Antibody substitutions against a LuxR-family regulator

The target is a LuxR-family transcriptional regulator from Solirubrobacterales: MLRAVDGTRTALPGGRLAALTPRELEVLRLVTKGDRTARIAQQLGITEPTVKRHLTNLYRRLDVTNRVQAATYYVQHAPAG

The starting antibody Fv, numbered sequentially along its heavy (H:) and light (L:) chains, with unprefixed residues below belonging to the target: VH: QVQLVQSGAEVKKPGSSVKVSCKASGGTSIIRSISWVRQAPGQGLEWMGWISTVLRSTNYAQKFQGRVIITADESSNTAYMELNSLKSEDTAVYYCAKPVVKEVDDDDDDILKINYIWGQGTMVTVSS VL: DIVLTQTPLSLPVSLGDQASISCRSSQSLVDSYGDTYLHWYLQKPGQSPKLLIYKVSNRASGVPDRFSGSGSGTDFTLKISRVEAEDLGVYFCSQVSTTFPWTFGAGTKLELK

This is the structural model for those sequences.
């Protein structure tokens, strides 16, 4: 992994999609599509409190505070196609 | 309870460089994103740049492009800001700041309850 | 760069007054998901900034309900219903959009008259 630096690429440890749980990845994918908690809960067959817990955990793990940053992470690490 | 602790004040000559450190301590939080913001005496806040190790990117304000280097070291849980070719107008307090996600809001299902934690600031004085 | 213009730059008040501070953005702060990342900070002398309001209208933990935020698009307002001594200081609006840089208003100094 590359450590982000001005004009220089370096390896970056930790903090990848691979570090998220499978459920966190599914929630993140739906966030990227624009789904909100109620729809995510419906799509995954889980409760809204459970979705909110997964959202809290994934935002904390990614250390981001908005949906666009979270979606950017997903797109950068999602498989092609 | 996460705290950001910065390195101490520095006095520098024009043309030299400064490297300010910002260490996260308390709790289990690892720095994965952080901003650097400065404030000249009696002036407002000026964003310098941001790093995200998970997005593998840095973004610098155009004013500092080419003079600033922001890095993060997860093993020591410390971020750094290096400013080169110092001038007298670089005299300022330099802050690191990062978000802390508290939880997703119960009433608005996609509003994150957040805070921003700021380091205590590092005074850098550039004088002959 | 997104420019945030605060008015007034200085706001003299008496304790107990209502105070209102404006922040105008040079372009819409609504992102592609419909969210608006406009925040308000208070900085007291010798201290780091402290978050008061996030995403336009949401009070940060521990912030009294006499603080309220409102607005949309490009026009935003911070109100203090009854100013107390601990509220004195410099207020900044800021934006952290999907497009860098992160920018701040010039600040509004809330001070006793």
């Amino acid at each position: 992994m590359l450590r982000a630096v001005d004009g220089t690429r370096t390896a970056l440890p930790g903090g990848r999609l691979a570090a998220l749980t499978p459920r966190e990845l599914e929630v993140l994918r739906l966030v990227t599509k624009g789904d909100r908690t109620a729809r995510i809960a419906q799509q995954l067959g889980i409760t809204e409190p459970t979705v909110k817990r997964h959202l809290t955990n994934l935002y904390r793990r990614l250390d981001v505070t908005n949906r666009v940053q979270a979606a950017t992470y997903y797109v950068q690490h999602a498989p092609a196609g | 309870q996460v705290q950001l602790v910065q390195s101490g004040a520095e006095v520098k000559k024009p043309g030299s460089s400064v490297k300010v450190s910002c260490k996260a301590s308390g709790g289990t939080s690892i720095i994965r994103s952080i901003s650097w913001v400065r404030q000249a005496p009696g002036q407002g806040l000026e964003w310098m740049g941001w790093i995200s190790t998970v997005l593998r990117s840095t973004n610098y304000a155009q004013k500092f492009q080419g003079r600033v280097i922001i890095t993060a070291d997860e093993s020591s849980n410390t971020a750094y800001m290096e400013l080169n070719s110092l001038k007298s107008e670089d005299t300022a307090v330099y802050y690191c700041a990062k978000p802390v996600v508290k939880e997703v809001d119960d009433d608005d299902d996609d509003i994150l309850k957040i805070n921003y934690i700021w380091g205590q600031g590092t005074m850098v004085t550039v004088s002959s | 760069d997104i420019v945030l213009t605060q008015t007034p730059l200085s706001l003299p008040v008496s304790l107990g007054d209502q105070a209102s501070i404006s922040c105008r953005s040079s372009q819409s702060l609504v992102d592609s998901y419909g969210d608006t990342y406009l925040h308000w900070y208070l900085q007291k002398p010798g201290q780091s900034p402290k978050l008061l309001i996030y995403k336009v209208s949401n009070r940060a933990s521990g912030v009294p309900d006499r603080f309220s935020g409102s607005g949309s698009g490009t026009d935003f307002t911070l109100k203090i219903s009854r100013v107390e001594a601990e509220d004195l200081g410099v207020y900044f609006c800021s934006q952290v959009s999907t497009t860098f840089p992160w920018t701040f208003g010039a600040g509004t100094k809330l001070e006793l008259k």

All structures and binding effects here are computed predictions, not experimental findings.

Is the H:V104P, H:N115V version predicted to bind better than the starting design, our first reference?

Result: No, it is predicted to be a poorer binder. In the third heavy-chain loop, H:V104 packs against K52, L55 and T56, with a backbone hydrogen bond to T56; proline keeps only the K52 contact. The H:D110 salt bridge to R67 also goes, perhaps because proline reshapes the loop. Neither residue at H:115 makes steady contact.

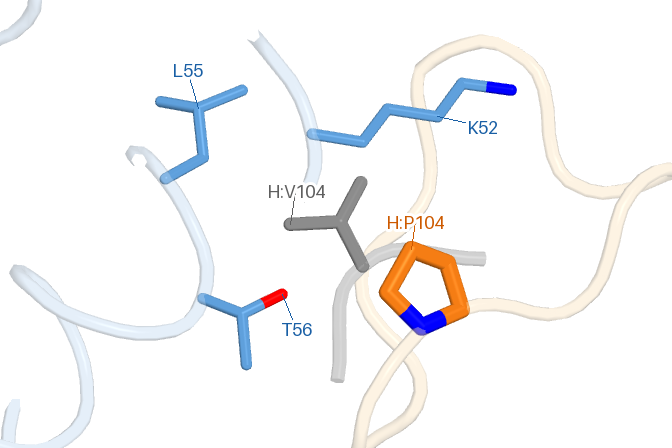
H:V104P beside K52, L55 and T56, with the old side chain gray, the new one orange and target residues blue. Only one of the repeated predictions is pictured each time, with dashes for its possible hydrogen bonds; some don't hold up in repeat predictions, and the text doesn't count them.

Do H:S33T and H:L55Y make the modelled association less stable?

Result: Yes, much less stable, and no reliable pose emerges. In the reference, H:S33 hydrogen-bonds to D63, while H:L55 rests against T72 and Y73. Both replacements are bulkier, so either might crowd a close fit.

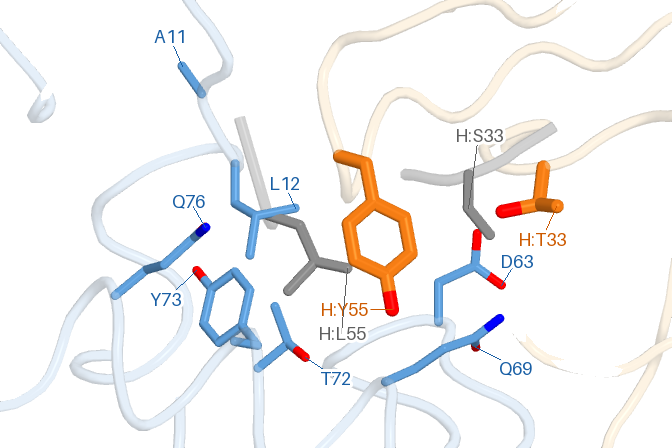
H:S33T and H:L55Y with D63, T72, Y73 and Q76.

Do H:K102E, H:V104P and H:I111V bring about stronger predicted binding?

Result: Yes, stronger binding is predicted, and this becomes the reference. H:E102 barely reaches the target, losing the lysine's backbone bond to R60, but neighboring H:E103 gains a salt bridge to R60. H:P104 now packs on T56, and H:111 still has no steady contact. Swapping positive charge for negative plausibly suits this basic helix. The proline also appeared in a losing step, so its company seems to matter.

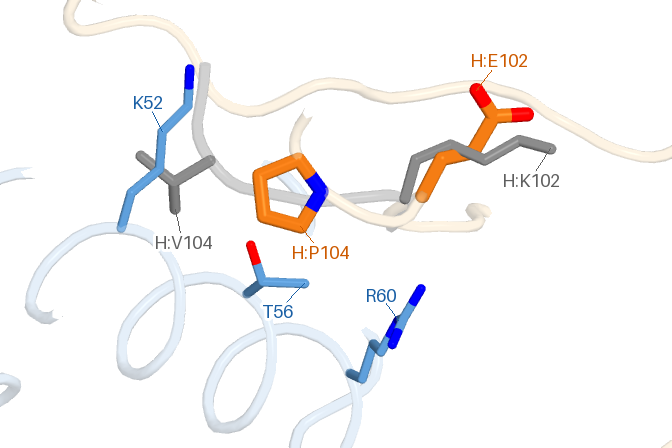
H:K102E and H:V104P near K52, T56 and R60, with the old binder laid onto the new pose.

What is the expected binding outcome of H:R56H, H:T58A and L:Y33S?

Result: Probably greatly diminished binding, with no dependable pose. L:Y33, in the first light-chain loop, packs against T32, G34, R67, V68 and A71 and hydrogen-bonds to T32 and R36. Serine could hardly fill that space. Alanine also removes the hydroxyl at H:T58, which bonds to the G7 backbone, whereas H:R56 only grazes the target.

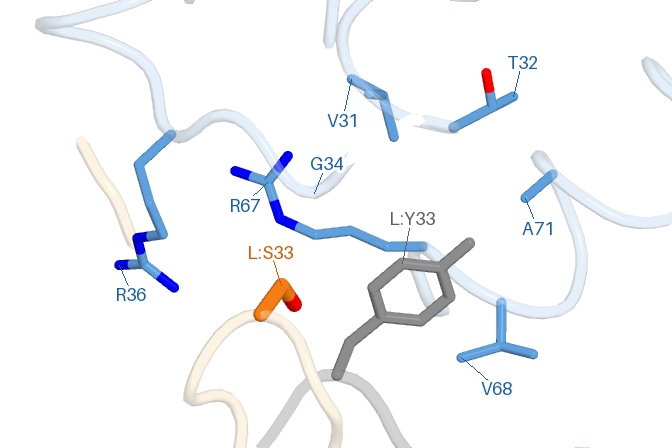
L:Y33S among T32, G34, R36, R67, V68 and A71.

If the binder carried H:I31L and L:W102Y, would its predicted binding get stronger?

Result: Yes, it is predicted to strengthen, and both substitutions carry forward. L:W102, in the third light-chain loop, has no steady contact, whereas tyrosine hydrogen-bonds to Q69. The pose shifts, and H:W50 also packs against Q69. H:31 only brushes D63 either way, making the tyrosine's hydroxyl the likelier contributor.

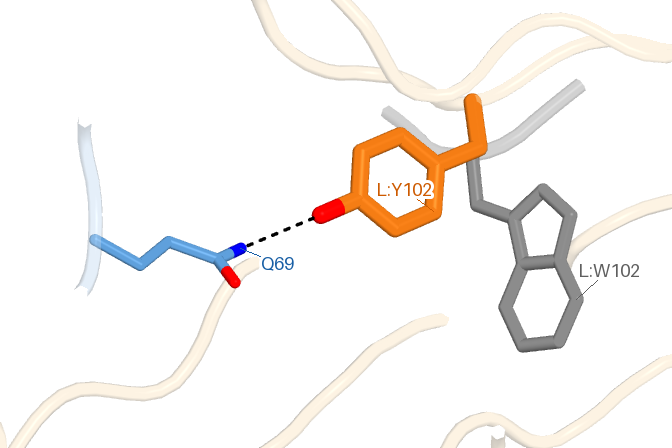
L:W102Y beside Q69.

Is the H:R56Q, L:Y37R version predicted to be a better binder than the reference?

Result: No, it is predicted to be far poorer and cannot be placed with confidence. H:R56 merely skims T10, but L:Y37 packs on N66 and bonds to the R67 backbone. An arginine there may be repelled by R67.

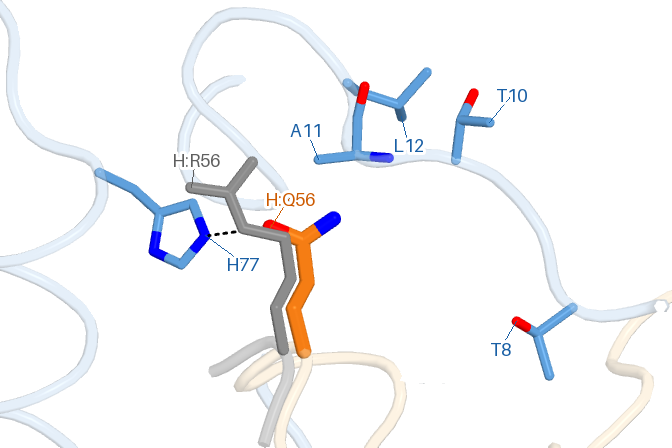
H:R56Q near T8, T10, A11, L12 and H77.

Do H:I114L and L:Y33D destabilize the modelled association?

Result: Yes, severely, leaving the pose uncertain. H:I114 packs on T65, and leucine is a modest change of shape. Losing the L:Y33 ring seems the larger insult: aspartate might suit nearby arginines, but cannot cover V68 and A71 in the same way.

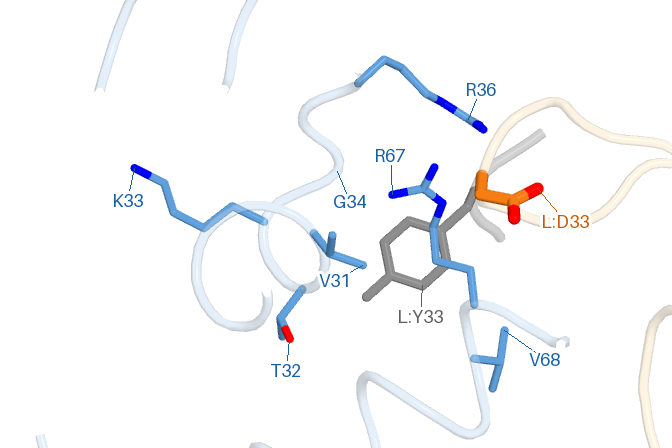
L:Y33D near T32, R36, R67 and V68, with the variant laid onto the reference pose.

Do H:E102S and L:Y33H yield stronger predicted binding?

Result: No, predicted binding weakens sharply, without a trustworthy pose. H:E102 has little contact to lose, though its charge may count. Histidine keeps a ring at L:33, but is smaller and more polar than tyrosine and probably cannot reproduce its packing and reach.

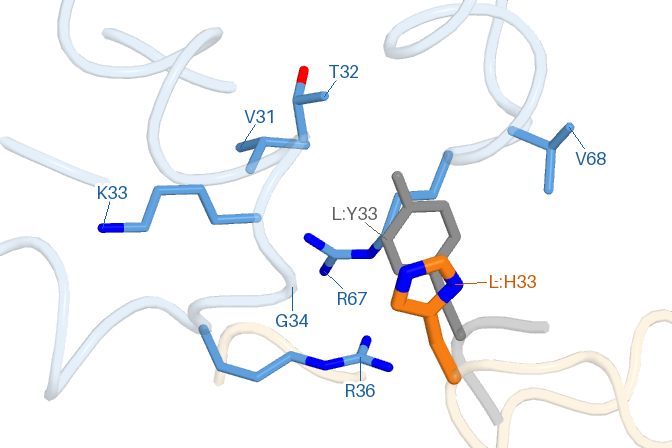
L:Y33H near T32, R36, R67 and V68, with the variant overlaid on the reference pose.

What binding outcome is expected from H:R56G, H:E102Y and L:Y33D?

Result: Probably much weaker binding, again with no convincing placement. Both heavy-chain positions lie at the fringe of the interface, so suspicion falls on losing the closely packed L:Y33.

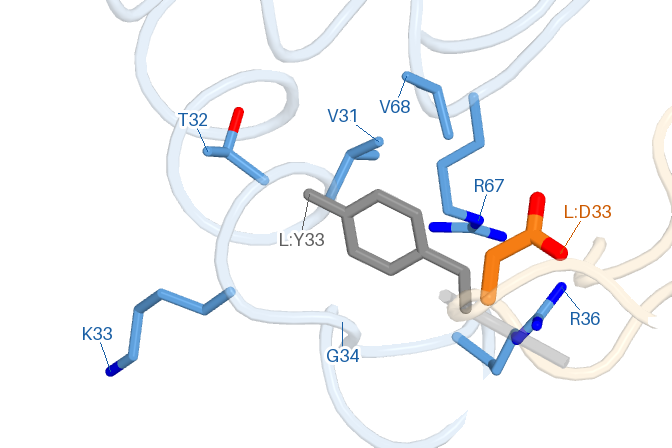
L:Y33D beside T32, G34, R67 and V68, with the variant superposed on the reference pose.

With H:R56G and H:T58I, would predicted binding get stronger?

Result: Yes, it is expected to, giving a new reference. In the second heavy-chain loop, H:I58 packs on A4, where threonine only grazed T8. H:G56 makes little contact, but may let the loop settle closer: H:T53 gains a backbone-to-backbone bond with R16, and H:V54 packs against R16. H:R32 also gains a bond to the A18 backbone. Neither substitution's share is isolated.

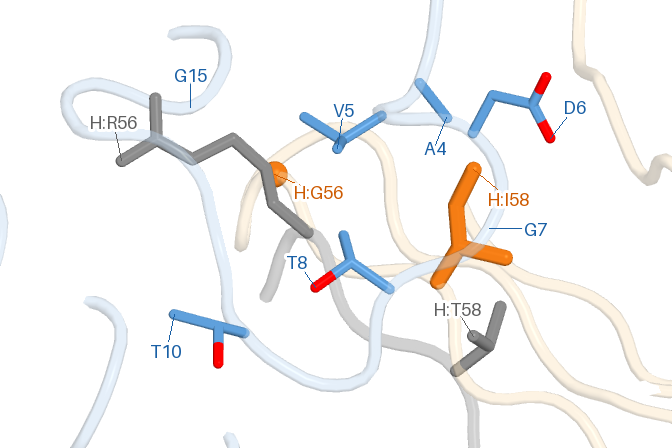
H:R56G and H:T58I near A4, T8, T10 and G15.

Is the H:L55I, H:V101L version a better binder in the model?

Result: No, it is predicted to be poorer. H:I55 keeps Q69 and Y73 but loses the T72 packing and backbone bond to Q76. H:L101 keeps Y59 and R60 but loses T56. Contacts with A18 also disappear, despite gains at D63 and R16. Side-chain shape appears to matter here as well as hydrophobicity.

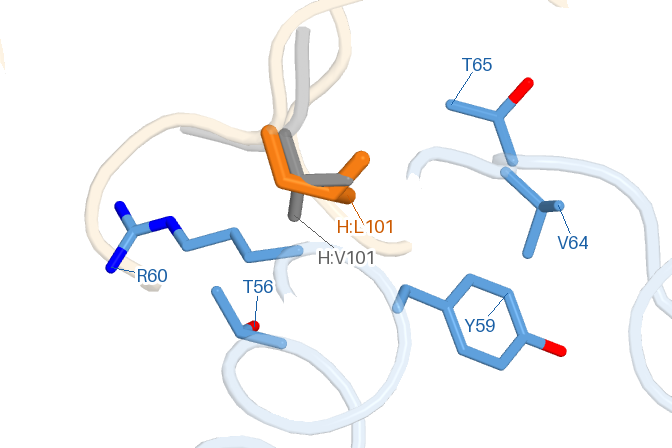
H:V101L beside T56, Y59 and R60.

Do H:R32F, H:N59D and L:Y33N make the predicted association less stable?

Result: Yes, far less stable, and no firm pose is found. Phenylalanine cannot supply the side-chain hydrogen bonds that H:R32 offers the A18 and R61 backbones, and asparagine lacks the broad ring of L:Y33. Either loss could suffice; H:N59 is only marginally in contact.

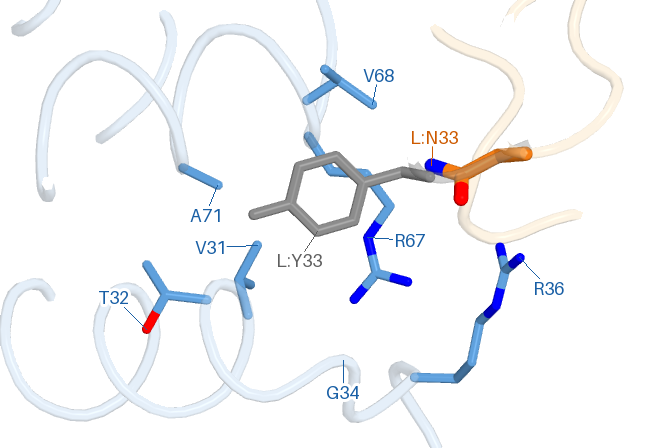
L:Y33N among T32, G34, R36, R67, V68 and A71.

Do H:E103Y and L:Y102R bring about stronger modelled binding?

Result: No, predicted binding is far weaker. H:Y103 packs against and hydrogen-bonds to R60, but forfeits glutamate's salt bridges to R53 and R60. L:R102 loses the Q69 bond and finds no steady partner. Both changes make the binder more positive, which probably suits this arginine-rich target poorly.

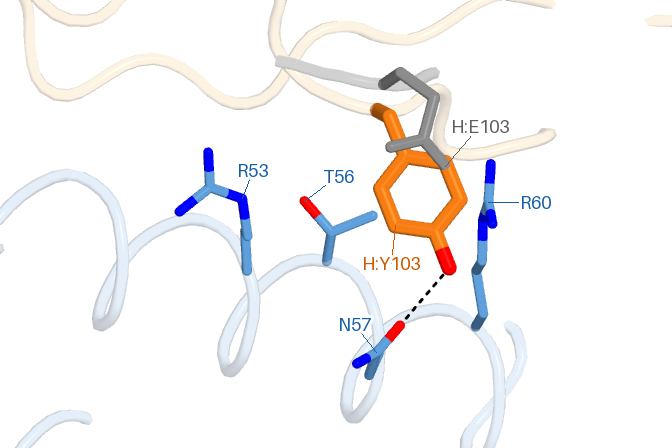
H:E103Y near R53, T56, N57 and R60.

What is the expected binding outcome of H:G56L and L:D35E?

Result: Probably diminished binding. L:E35 retains aspartate's salt bridges to R36 and R67. H:L56 gains packing on R9, but the H:T53 bond to R16 and contacts with A18 are lost, suggesting that a bulky side chain holds the loop away.

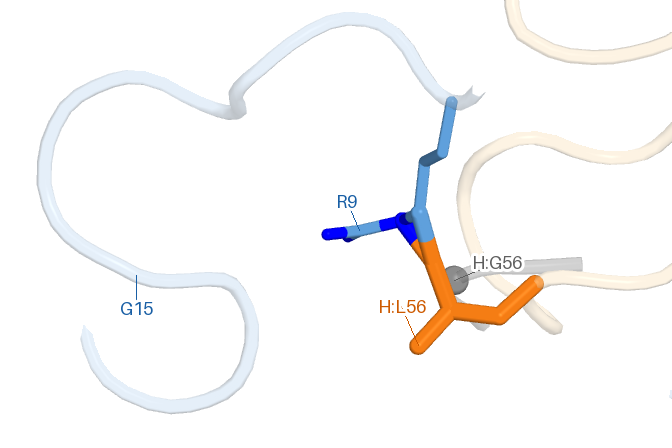
H:G56L near R9 and G15.

If the binder carried H:I58M and H:P99M, would predicted binding strengthen?

Result: No, it is predicted to weaken greatly. H:M58 leaves A4 and only brushes R9, while H:M99 packs on T65 as proline does. Hydrogen bonds to R16 and A18 vanish. Flexible methionines may support these loops less well than branched isoleucine and rigid proline.

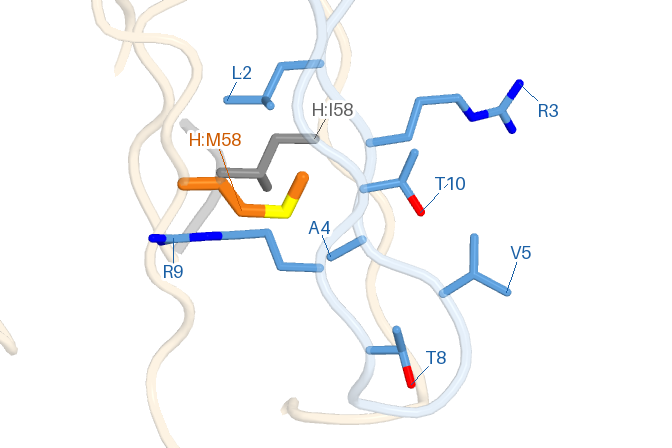
H:I58M near A4, T8 and R9.

The best design combines H:I31L, H:R56G, H:T58I, H:K102E, H:V104P, H:I111V and L:W102Y. It has a confidently modelled interface and is predicted to bind far better than the start: VH: QVQLVQSGAEVKKPGSSVKVSCKASGGTSILRSISWVRQAPGQGLEWMGWISTVLGSINYAQKFQGRVIITADESSNTAYMELNSLKSEDTAVYYCAKPVVEEPDDDDDDVLKINYIWGQGTMVTVSS VL: DIVLTQTPLSLPVSLGDQASISCRSSQSLVDSYGDTYLHWYLQKPGQSPKLLIYKVSNRASGVPDRFSGSGSGTDFTLKISRVEAEDLGVYFCSQVSTTFPYTFGAGTKLELK

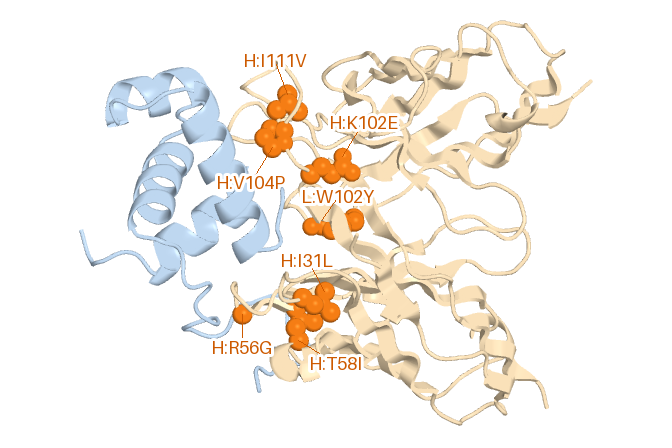
The final complex, with the target pale blue, the binder pale orange and changed side chains as orange spheres.

The predictions favor tyrosines at L:33, against T32, R67 and V68, at L:37, beside N66, and at L:102, bonding to Q69. They favor acidic side chains facing the target's arginines: H:E103 at R53 and R60, and L:D35 at R36 and R67. D63 is met by H:S33 and the positive H:K98, while H:R32 bonds to the A18 and R61 backbones. Compact hydrophobic residues supply the packing, with H:V54 and H:L55 on Y73, H:I58 on A4, H:V101 on Y59 and R60, and H:P99 and H:I114 on T65. Glycine at H:56 appears to leave useful room.

The predictions disfavor replacing L:Y33, adding positive charge near the arginines, and adding bulk at H:33, H:55 or H:56. Every step combined substitutions, so these individual preferences remain inferences.